# Shaping a nanobody's interface with Sgpp

The target is the haloacid dehalogenase-like hydrolase domain-containing protein Sgpp, from Pentapetalae.

Target sequence: MTVSSENGVSSGQSSLTGLAPLEAVLFDIDGTLCDSDPLHYYAFREMLLEIGFNGGVPISEEFFIDTVAGKHNDDIALVLFPGDLERGLKFVDDKEAMFRRLAAEQLKPLNGLDKVRKWIENHGLKRAAVTNAPRANAELMISILGLSDFFDAVIIGGECEHAKPHPDPYLKGLEALKASKDHTFVFEVCIFVMPS

Starting nanobody, numbered sequentially along the chain: QVQLAETGGGLVQPGGARTLSCAASESVSSFALSGWYRQAPGKPRELVAEIYRLGSTVYGDSLKGRFTISRDNAANTVNLQMNNLAPEDTALYYCNALLVRDGENYHYWGQGTQVTVSS

Computed backbone of the complex, before any changes:
């Protein structure tokens, strides 16, 4: 199930209730196109352990999911290093470098990505990536996933006035595609799991 | 097999400049990423700069502003412009690249080119 905060786009296989035909899709990357969370978790865990975070006890997956996953790096820096934003921002930059090294070796597409890609292409849908990932990470992940020529636009939350979940990145995606929210689907859930 | 060949190393005076070039046997525009690492005697290898297929760049700590990575599609090279060189920049500089082909990740490294900044 995919939900956009303001645009009224519904999830599903076809138009629902007053929606016009689907014309565009906005894709998240992490956790949507690829199973990147294990690599992010590993990078955070090892780097936090190295600096003695949590009394030298490795963070759990539950802590990662509750505190870190899906958040923009500025927010993560504030949560992990309250009162020392400069240290926090440097830590998250270093973590993204480690993530990129891990991704270059290990990142894989989620099952079903090829089918979704073909469906989008066969229906002539406009498509953009809309992500809180840094641009270097997004470009690398897109390349590894074989999607370098797939997206019409790549929107980086950190380059917007406000990052996700604020509507700014999604609105920039719509603008870049010259698409309306009434004809646009936001794809943020792995396709092997169909909610409700 | 992709082959990477570094050129441009040598002896340079402090404060001087150098451009390293990495020639590739395949199109540099096809690499998911490419870049430069360096290793000084007795130290671990460290990132100098990398450039991604769509143009984003990342630099090692304290190197941004002095060092600039670029891709020259016409010459088919990945270039590192180094300015205001100091003795601590003395190292063996390696080109690397990541090629993604048929769902597989292929990593390539050059043999390295020595840059020595006189003390």
């Amino acid at each position: 199930m995919t939900v956009s905060s303001e645009n009224g786009v519904s999830s599903g296989q076809s138009s629902l209730t007053g929606l016009a035909p689907l014309e565009a899709v906005l894709f998240d990357i992490d956790g949507t196109l690829c199973d990147s969370d294990p690599l992010h978790y590993y990078a955070f865990r090892e780097m936090l352990l190295e600096i003695g975070f949590n009394g030298g006890v490795p963070i759990s997956e539950e802590f990662f999911i509750d505190t870190v996953a899906g958040k923009h790096n500025d927010d993560i820096a504030l949560v992990l290093f309250p009162g020392d934003l400069e240290r926090g921002l440097k830590f998250v930059d270093d973590k993204e470098a480690m993530f990129r090294r891990l991704a270059a070796e290990q990142l894989k597409p989620l099952n079903g990505l090829d089918k979704v890609r073909k469906w989008i292409e066969n229906h002539g849908l406009k498509r953009a990536a809309v992500t809180n990932a840094p641009r270097a990470n997004a470009e690398l992940m897109i390349s590894i996933l074989g999607l370098s020529d797939f997206f019409d636009a790549v929107i980086i939350g950190g380059e917007c006035e406000h990052a996700k979940p604020h509507p700014d990145p999604y609105l920039k995606g719509l603008e870049a595609l010259k698409a309306s929210k009434d004809h646009t689907f936001v794809f943020e859930v792995c396709i092997f799991v169909m909610p409700s | 097999q992709v082959q990477l060949a570094e050129t441009g190393g040598g002896l340079v005076q402090p404060g001087g400049a150098r451009t390293l070039s990495c020639a590739a046997s395949e199109s540099v525009s096809s690499f998911a990423l490419s870049g430069w690492y360096r290793q000084a005697p007795g130290k671990p290898r460290e990132l100098v700069a990398e450039i991604y297929r769509l143009g984003s760049t990342v630099y090692g700590d304290s190197l941004k502003g002095r060092f600039t990575i670029s891709r020259d599609n016409a010459a088919n090279t990945v270039n590192l412009q180094m300015n205001n060189l100091a003795p601590e920049d003395t190292a063996l500089y390696y080109c690397n690249a990541l090629l993604v082909r048929d769902g597989e990740n292929y990593h390539y490294w050059g043999q390295g080119t020595q840059v020595t900044v006189s003390s």

All structures and binding changes here are computed predictions rather than measurements.

## CDR2 beside target E139

Problem: Does L54V impair the nanobody's binding?

Solution: Yes, predicted binding is badly impaired. Binder L54 rests against target E139, while with the shorter valine the model finds no reliable binding arrangement. Leucine's reach or shape may matter, and the starting design remains the running best.

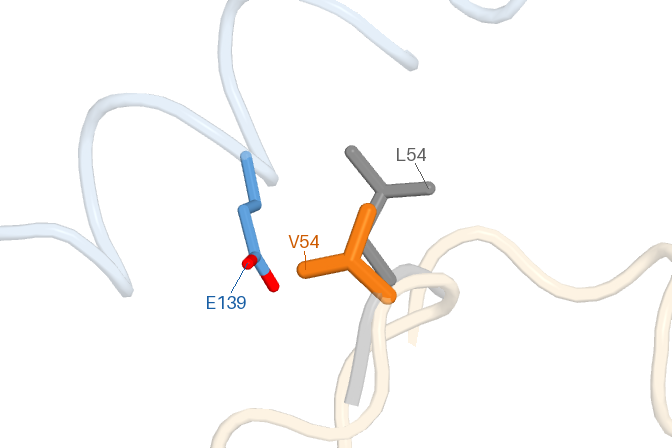
L54V overlaid on the earlier pose near target E139, with the old side chain gray, the new one orange and the target blue. Here and below, any dashes link polar atoms that lie close in one sampled model; the text counts only contacts that most of the models share.

## Along CDR3

Problem: Does G103K do anything to binding at all?

Solution: Yes, it strengthens predicted binding and joins the running best. Glycine only grazes target K108. Lysine makes a backbone hydrogen bond to it and a salt bridge to target D114, while binder E104 also pairs with K108. These complementary charges plausibly help in this design.

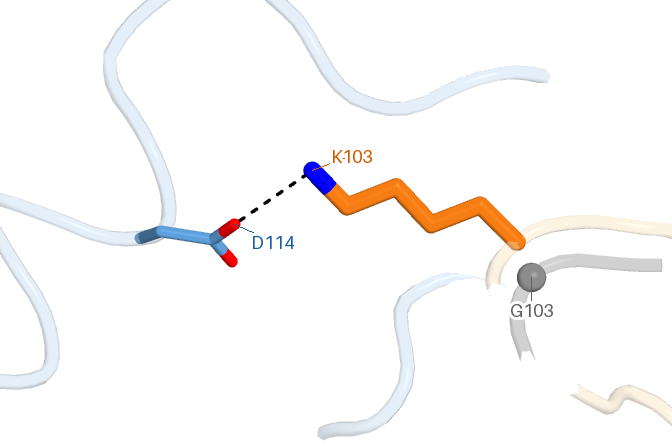
G103K beside target D114.

Problem: H107F: keep or toss, binding-wise?

Solution: Toss; modelled binding worsens. Both rings lie against target A104, but only histidine hydrogen bonds to its backbone. Phenylalanine's side chain has no polar atom for that job, which likely explains the loss.

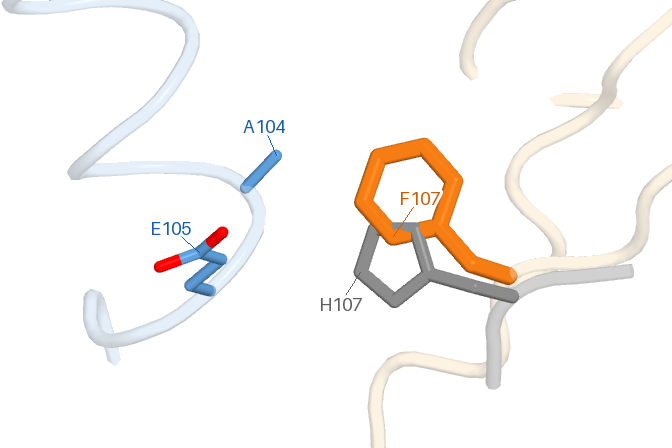
H107F with target A104 and E105.

Problem: Would K103H be a step backward?

Solution: No, the prediction is more like standing still. Histidine replaces the salt bridge to target D114 with a hydrogen bond, and touches target P109 instead of bonding to K108. The trade appears even, and lysine stays.

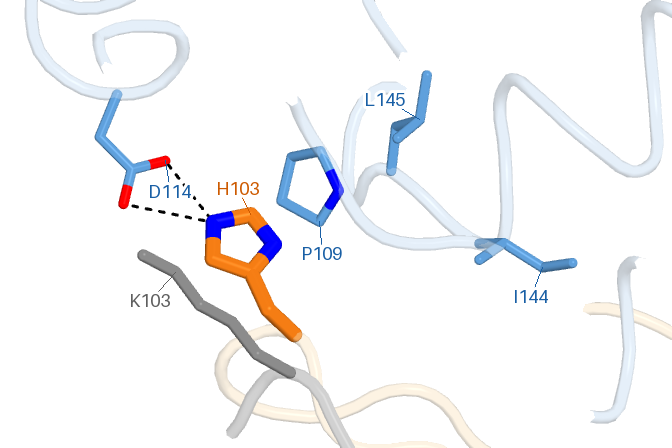
K103H among target P109, D114, I144 and L145.

Problem: Does V100I impair binding?

Solution: Yes, computed binding falls sharply. Binder V100 makes a hydrophobic contact with target I144. Isoleucine adds just one carbon, yet the complex can no longer be placed with confidence, suggesting little spare room.

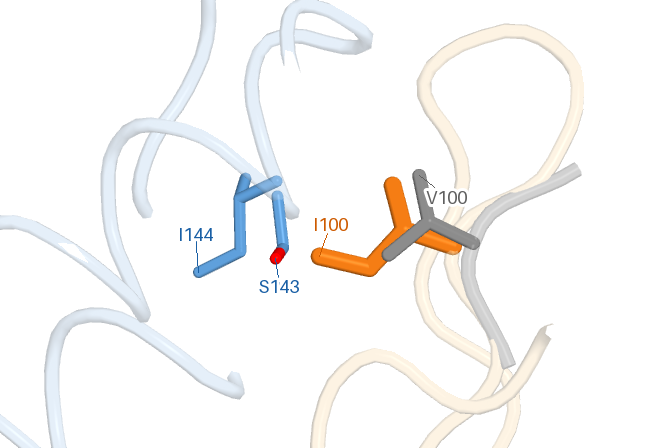
V100I overlaid on the earlier pose, with target S143 and I144.

Problem: Does V100L make any difference to binding?

Solution: Yes, it greatly weakens predicted binding, again leaving no trustworthy pose. Leucine is isoleucine's size but branches elsewhere, so the shared problem is probably extra bulk where valine meets target I144.

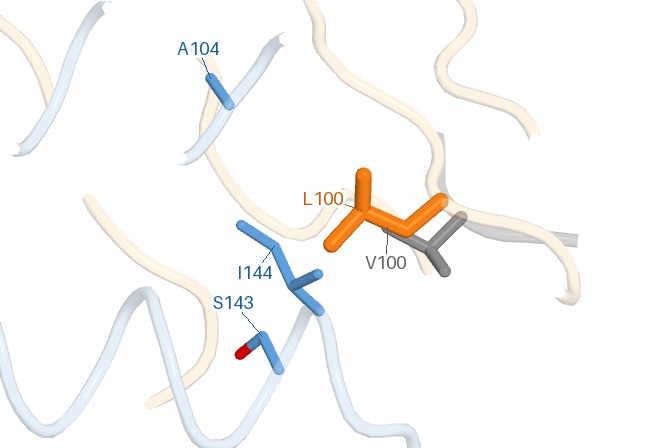
V100L overlaid on the earlier pose, with target A104, S143 and I144.

## CDR2 and the target's helices

Problem: V58F: keep or toss?

Solution: Toss; binding is predicted to be much worse. Binder V58 skims target R100 and A136, whereas phenylalanine leans on target A97. Nearby, binder G55 loses its backbone hydrogen bond to target E139, although binder R53, L54 and S56 gain contacts. The large ring may shift how the whole loop sits.

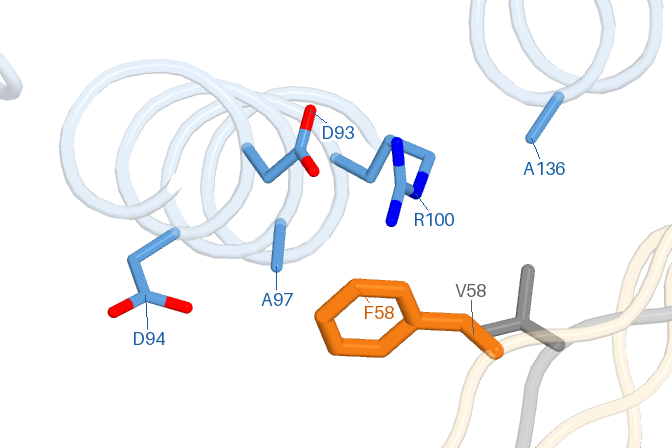
V58F with target D93, D94, A97, R100 and A136.

Problem: Would G55Y set this binder back?

Solution: Yes, modelled binding worsens severely. Binder G55 has a backbone hydrogen bond to target E139, and the tyrosine variant has no convincing docking position. This turn may need glycine's small size or flexibility.

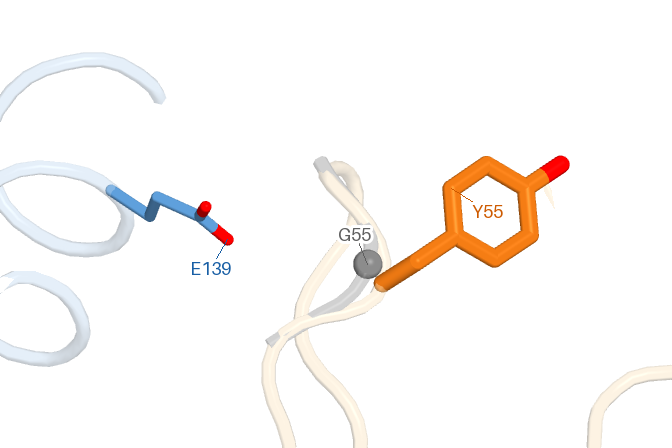
G55Y overlaid on the earlier pose near target E139.

## Polar contacts in both loops

Problem: Does N105Q impair binding?

Solution: No, it improves predicted binding and is carried forward. Asparagine hydrogen bonds to the backbone of target A104. Glutamine, one carbon longer, bonds instead to the backbone of target E105 and L107 and lies against target I144. Binder A32 and L33 also settle against target S143 and L140, respectively. The extra reach seems to combine polar bonding with hydrophobic packing.

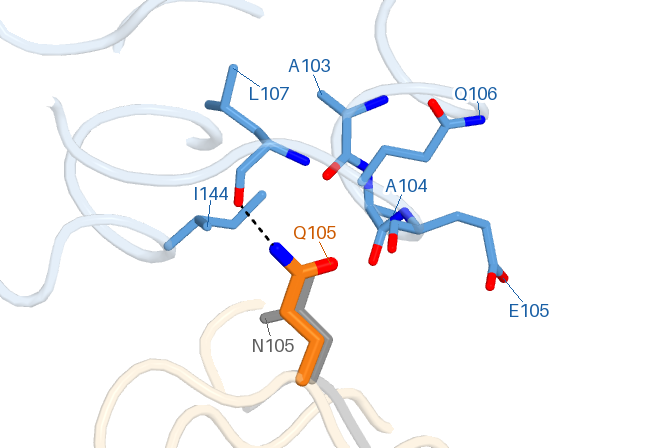
N105Q with target A103 through L107 and I144.

Problem: Does S56L do anything to binding?

Solution: Yes, computed binding becomes far weaker. Binder S56 holds target E139 through both backbone and side-chain hydrogen bonds, while leucine leaves the pose uncertain. A small hydroxyl group presumably suits that carboxylate better than a bulky hydrocarbon.

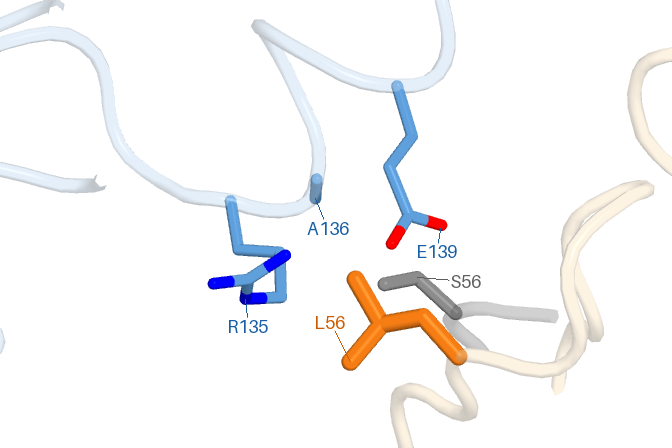
S56L near target R135, A136 and E139.

Problem: H107K: keep or toss, as far as binding goes?

Solution: Toss; predicted binding drops. In the running best, binder H107 touches target A104 and E105 and hydrogen bonds to both. Lysine offers only a salt bridge to E105. Like phenylalanine, it loses the bond to A104's backbone, which may be the common cost.

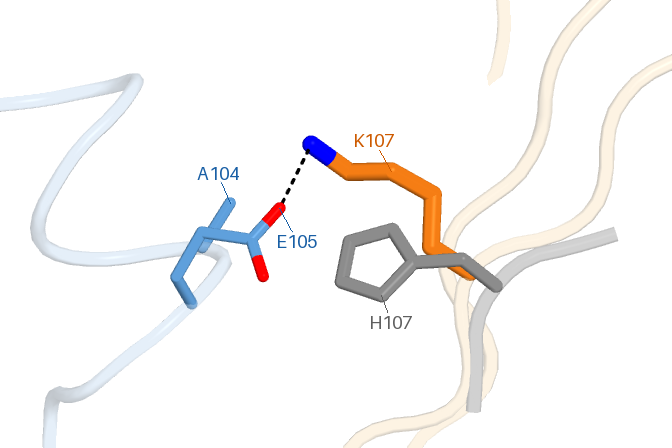
H107K beside target A104 and E105.

Problem: Would K103S be a step backward?

Solution: Yes, a large one in the model. Serine cannot reproduce lysine's salt bridge to target D114, and no dependable pose emerges. Histidine manages without that bridge, however, so the contacts do not explain a drop this big.

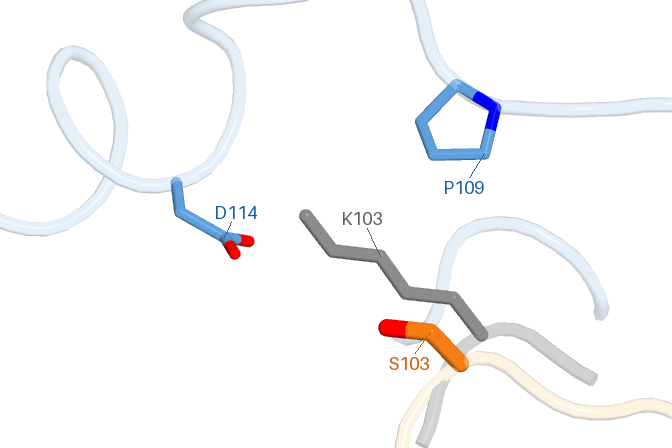
K103S overlaid on the earlier pose, with target P109 and D114.

## The surface from target S148 to D114

Problem: Does R53E impair binding?

Solution: No, predicted binding improves greatly, giving a new running best. Arginine touches target S148 and forms a salt bridge with target D149. Glutamate gives up that bridge and hydrogen bonds to target S143 and S148, whose hydroxyls are natural partners for a carboxylate.

Elsewhere, binder E50 gains a salt bridge to target R101 and binder L54 reaches target I142, while binder A32 and L33 lose their recent contacts. The benefit may therefore come partly from reseating the interface.

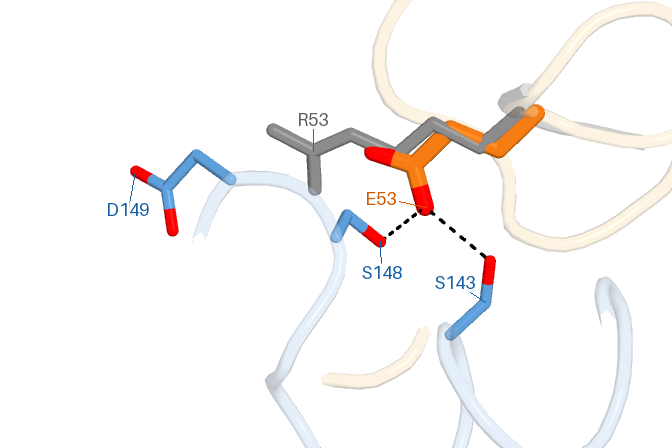
R53E with target S143, S148 and D149.

Problem: Does reverting with K103G do anything to binding?

Solution: Not really, it is predicted to be neutral. The salt bridge to target D114 disappears, and glycine merely brushes target K108. Lysine's earlier advantage apparently depends on context, perhaps mattering less with binder E53 in place. The running best keeps K103.

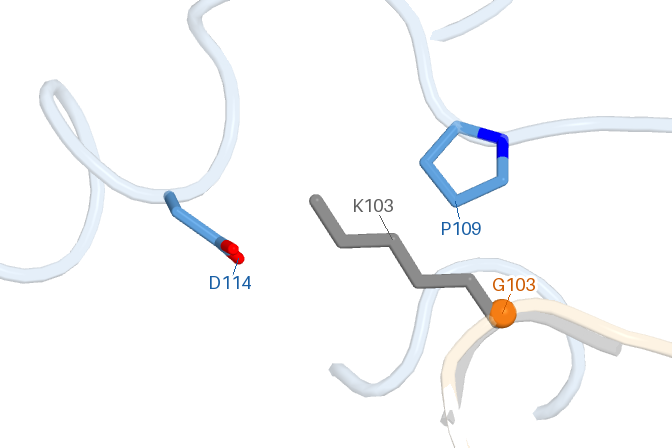
K103G near target P109 and D114.

Problem: K103N: keep or toss?

Solution: Either, since modelled binding is about the same; lysine stays. Asparagine exchanges the bridge to target D114 for a backbone hydrogen bond to target K108, and binder L33 and L98 pick up target L140 and I144, respectively. Again the bridge looks dispensable in this design.

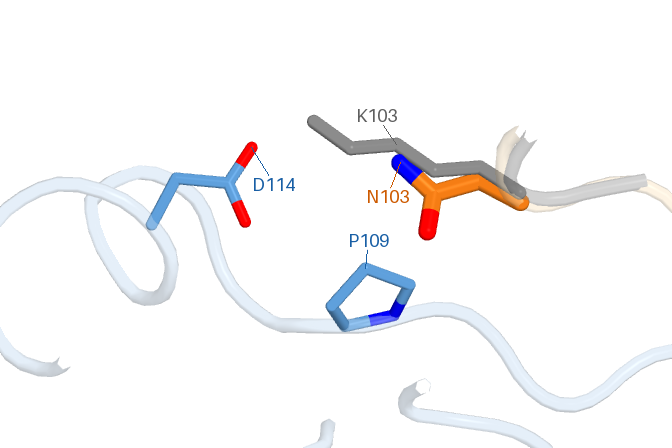
K103N near target P109 and D114.

Problem: Would L98I be a step backward?

Solution: No, predicted binding holds steady, and leucine is retained. Isoleucine nearly loses leucine's contact with target A104, and binder H107 stops packing against target E105. Neither contact seems decisive.

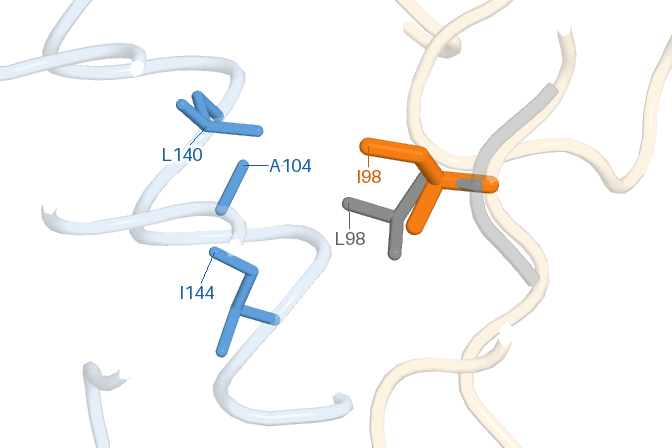
L98I with target A104, L140 and I144.

Problem: Does L54I impair binding?

Solution: Yes, computed binding is impaired. Binder L54 now nestles against target E139, I142 and S148. Isoleucine loses S148, and new packing by binder A32, E53 and L98 does not compensate. Valine and isoleucine both branch next to the backbone, so leucine's more distant branch probably fits better.

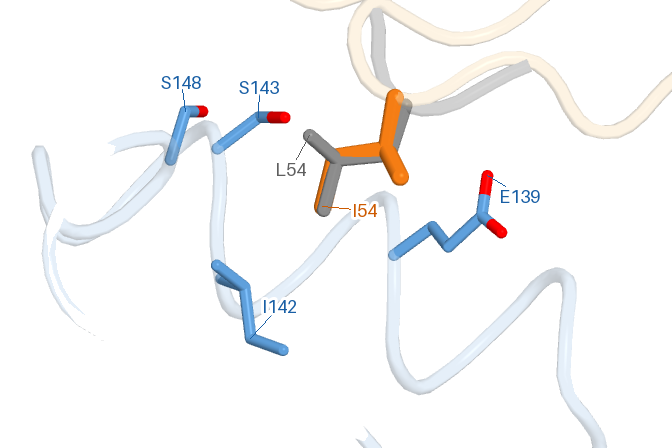
L54I with target E139, I142, S143 and S148.

## What Sgpp wants from a binder

The overall best design is R53E/G103K/N105Q, predicted to bind far better than the start, with a confidently modelled interface.

Final sequence: QVQLAETGGGLVQPGGARTLSCAASESVSSFALSGWYRQAPGKPRELVAEIYELGSTVYGDSLKGRFTISRDNAANTVNLQMNNLAPEDTALYYCNALLVRDKEQYHYWGQGTQVTVSS

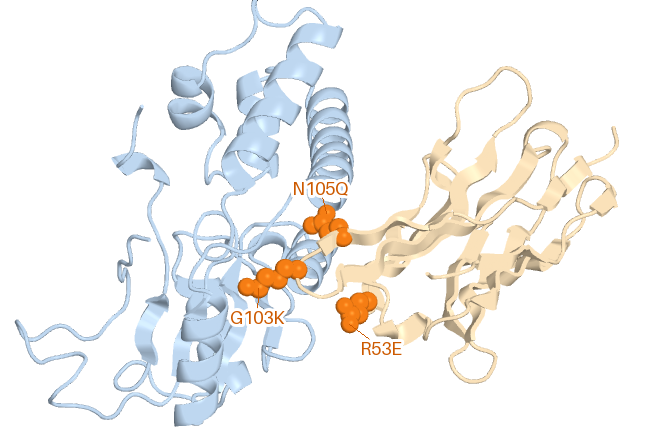
The final complex, with the target pale blue, the binder pale orange and the R53E/G103K/N105Q side chains as orange spheres.

In CDR2, the predictions favor glutamate at 53 for target S143 and S148, leucine at 54, and small G55 and S56 bonding to target E139. Binder E50, Y52 and framework D61 also engage target R101, R100 and K90, respectively, though no substitution tests them.

In CDR3, they favor compact valine at 100 against target I144, with glutamine at 105 and histidine at 107 bonding to the target's backbone. Position 98 accepts leucine or isoleucine. Lysine at 103 pairs with target D114, but glycine and asparagine do about as well once E53 is present.

The predictions disfavor extra bulk at binder 55, 56, 58 and 100, branching near the backbone at 54, phenylalanine or lysine at 107, and serine at 103, at least alongside R53. Overall, they suggest that close fit and well-placed hydrogen bonds are a better guide on this surface than any single salt bridge.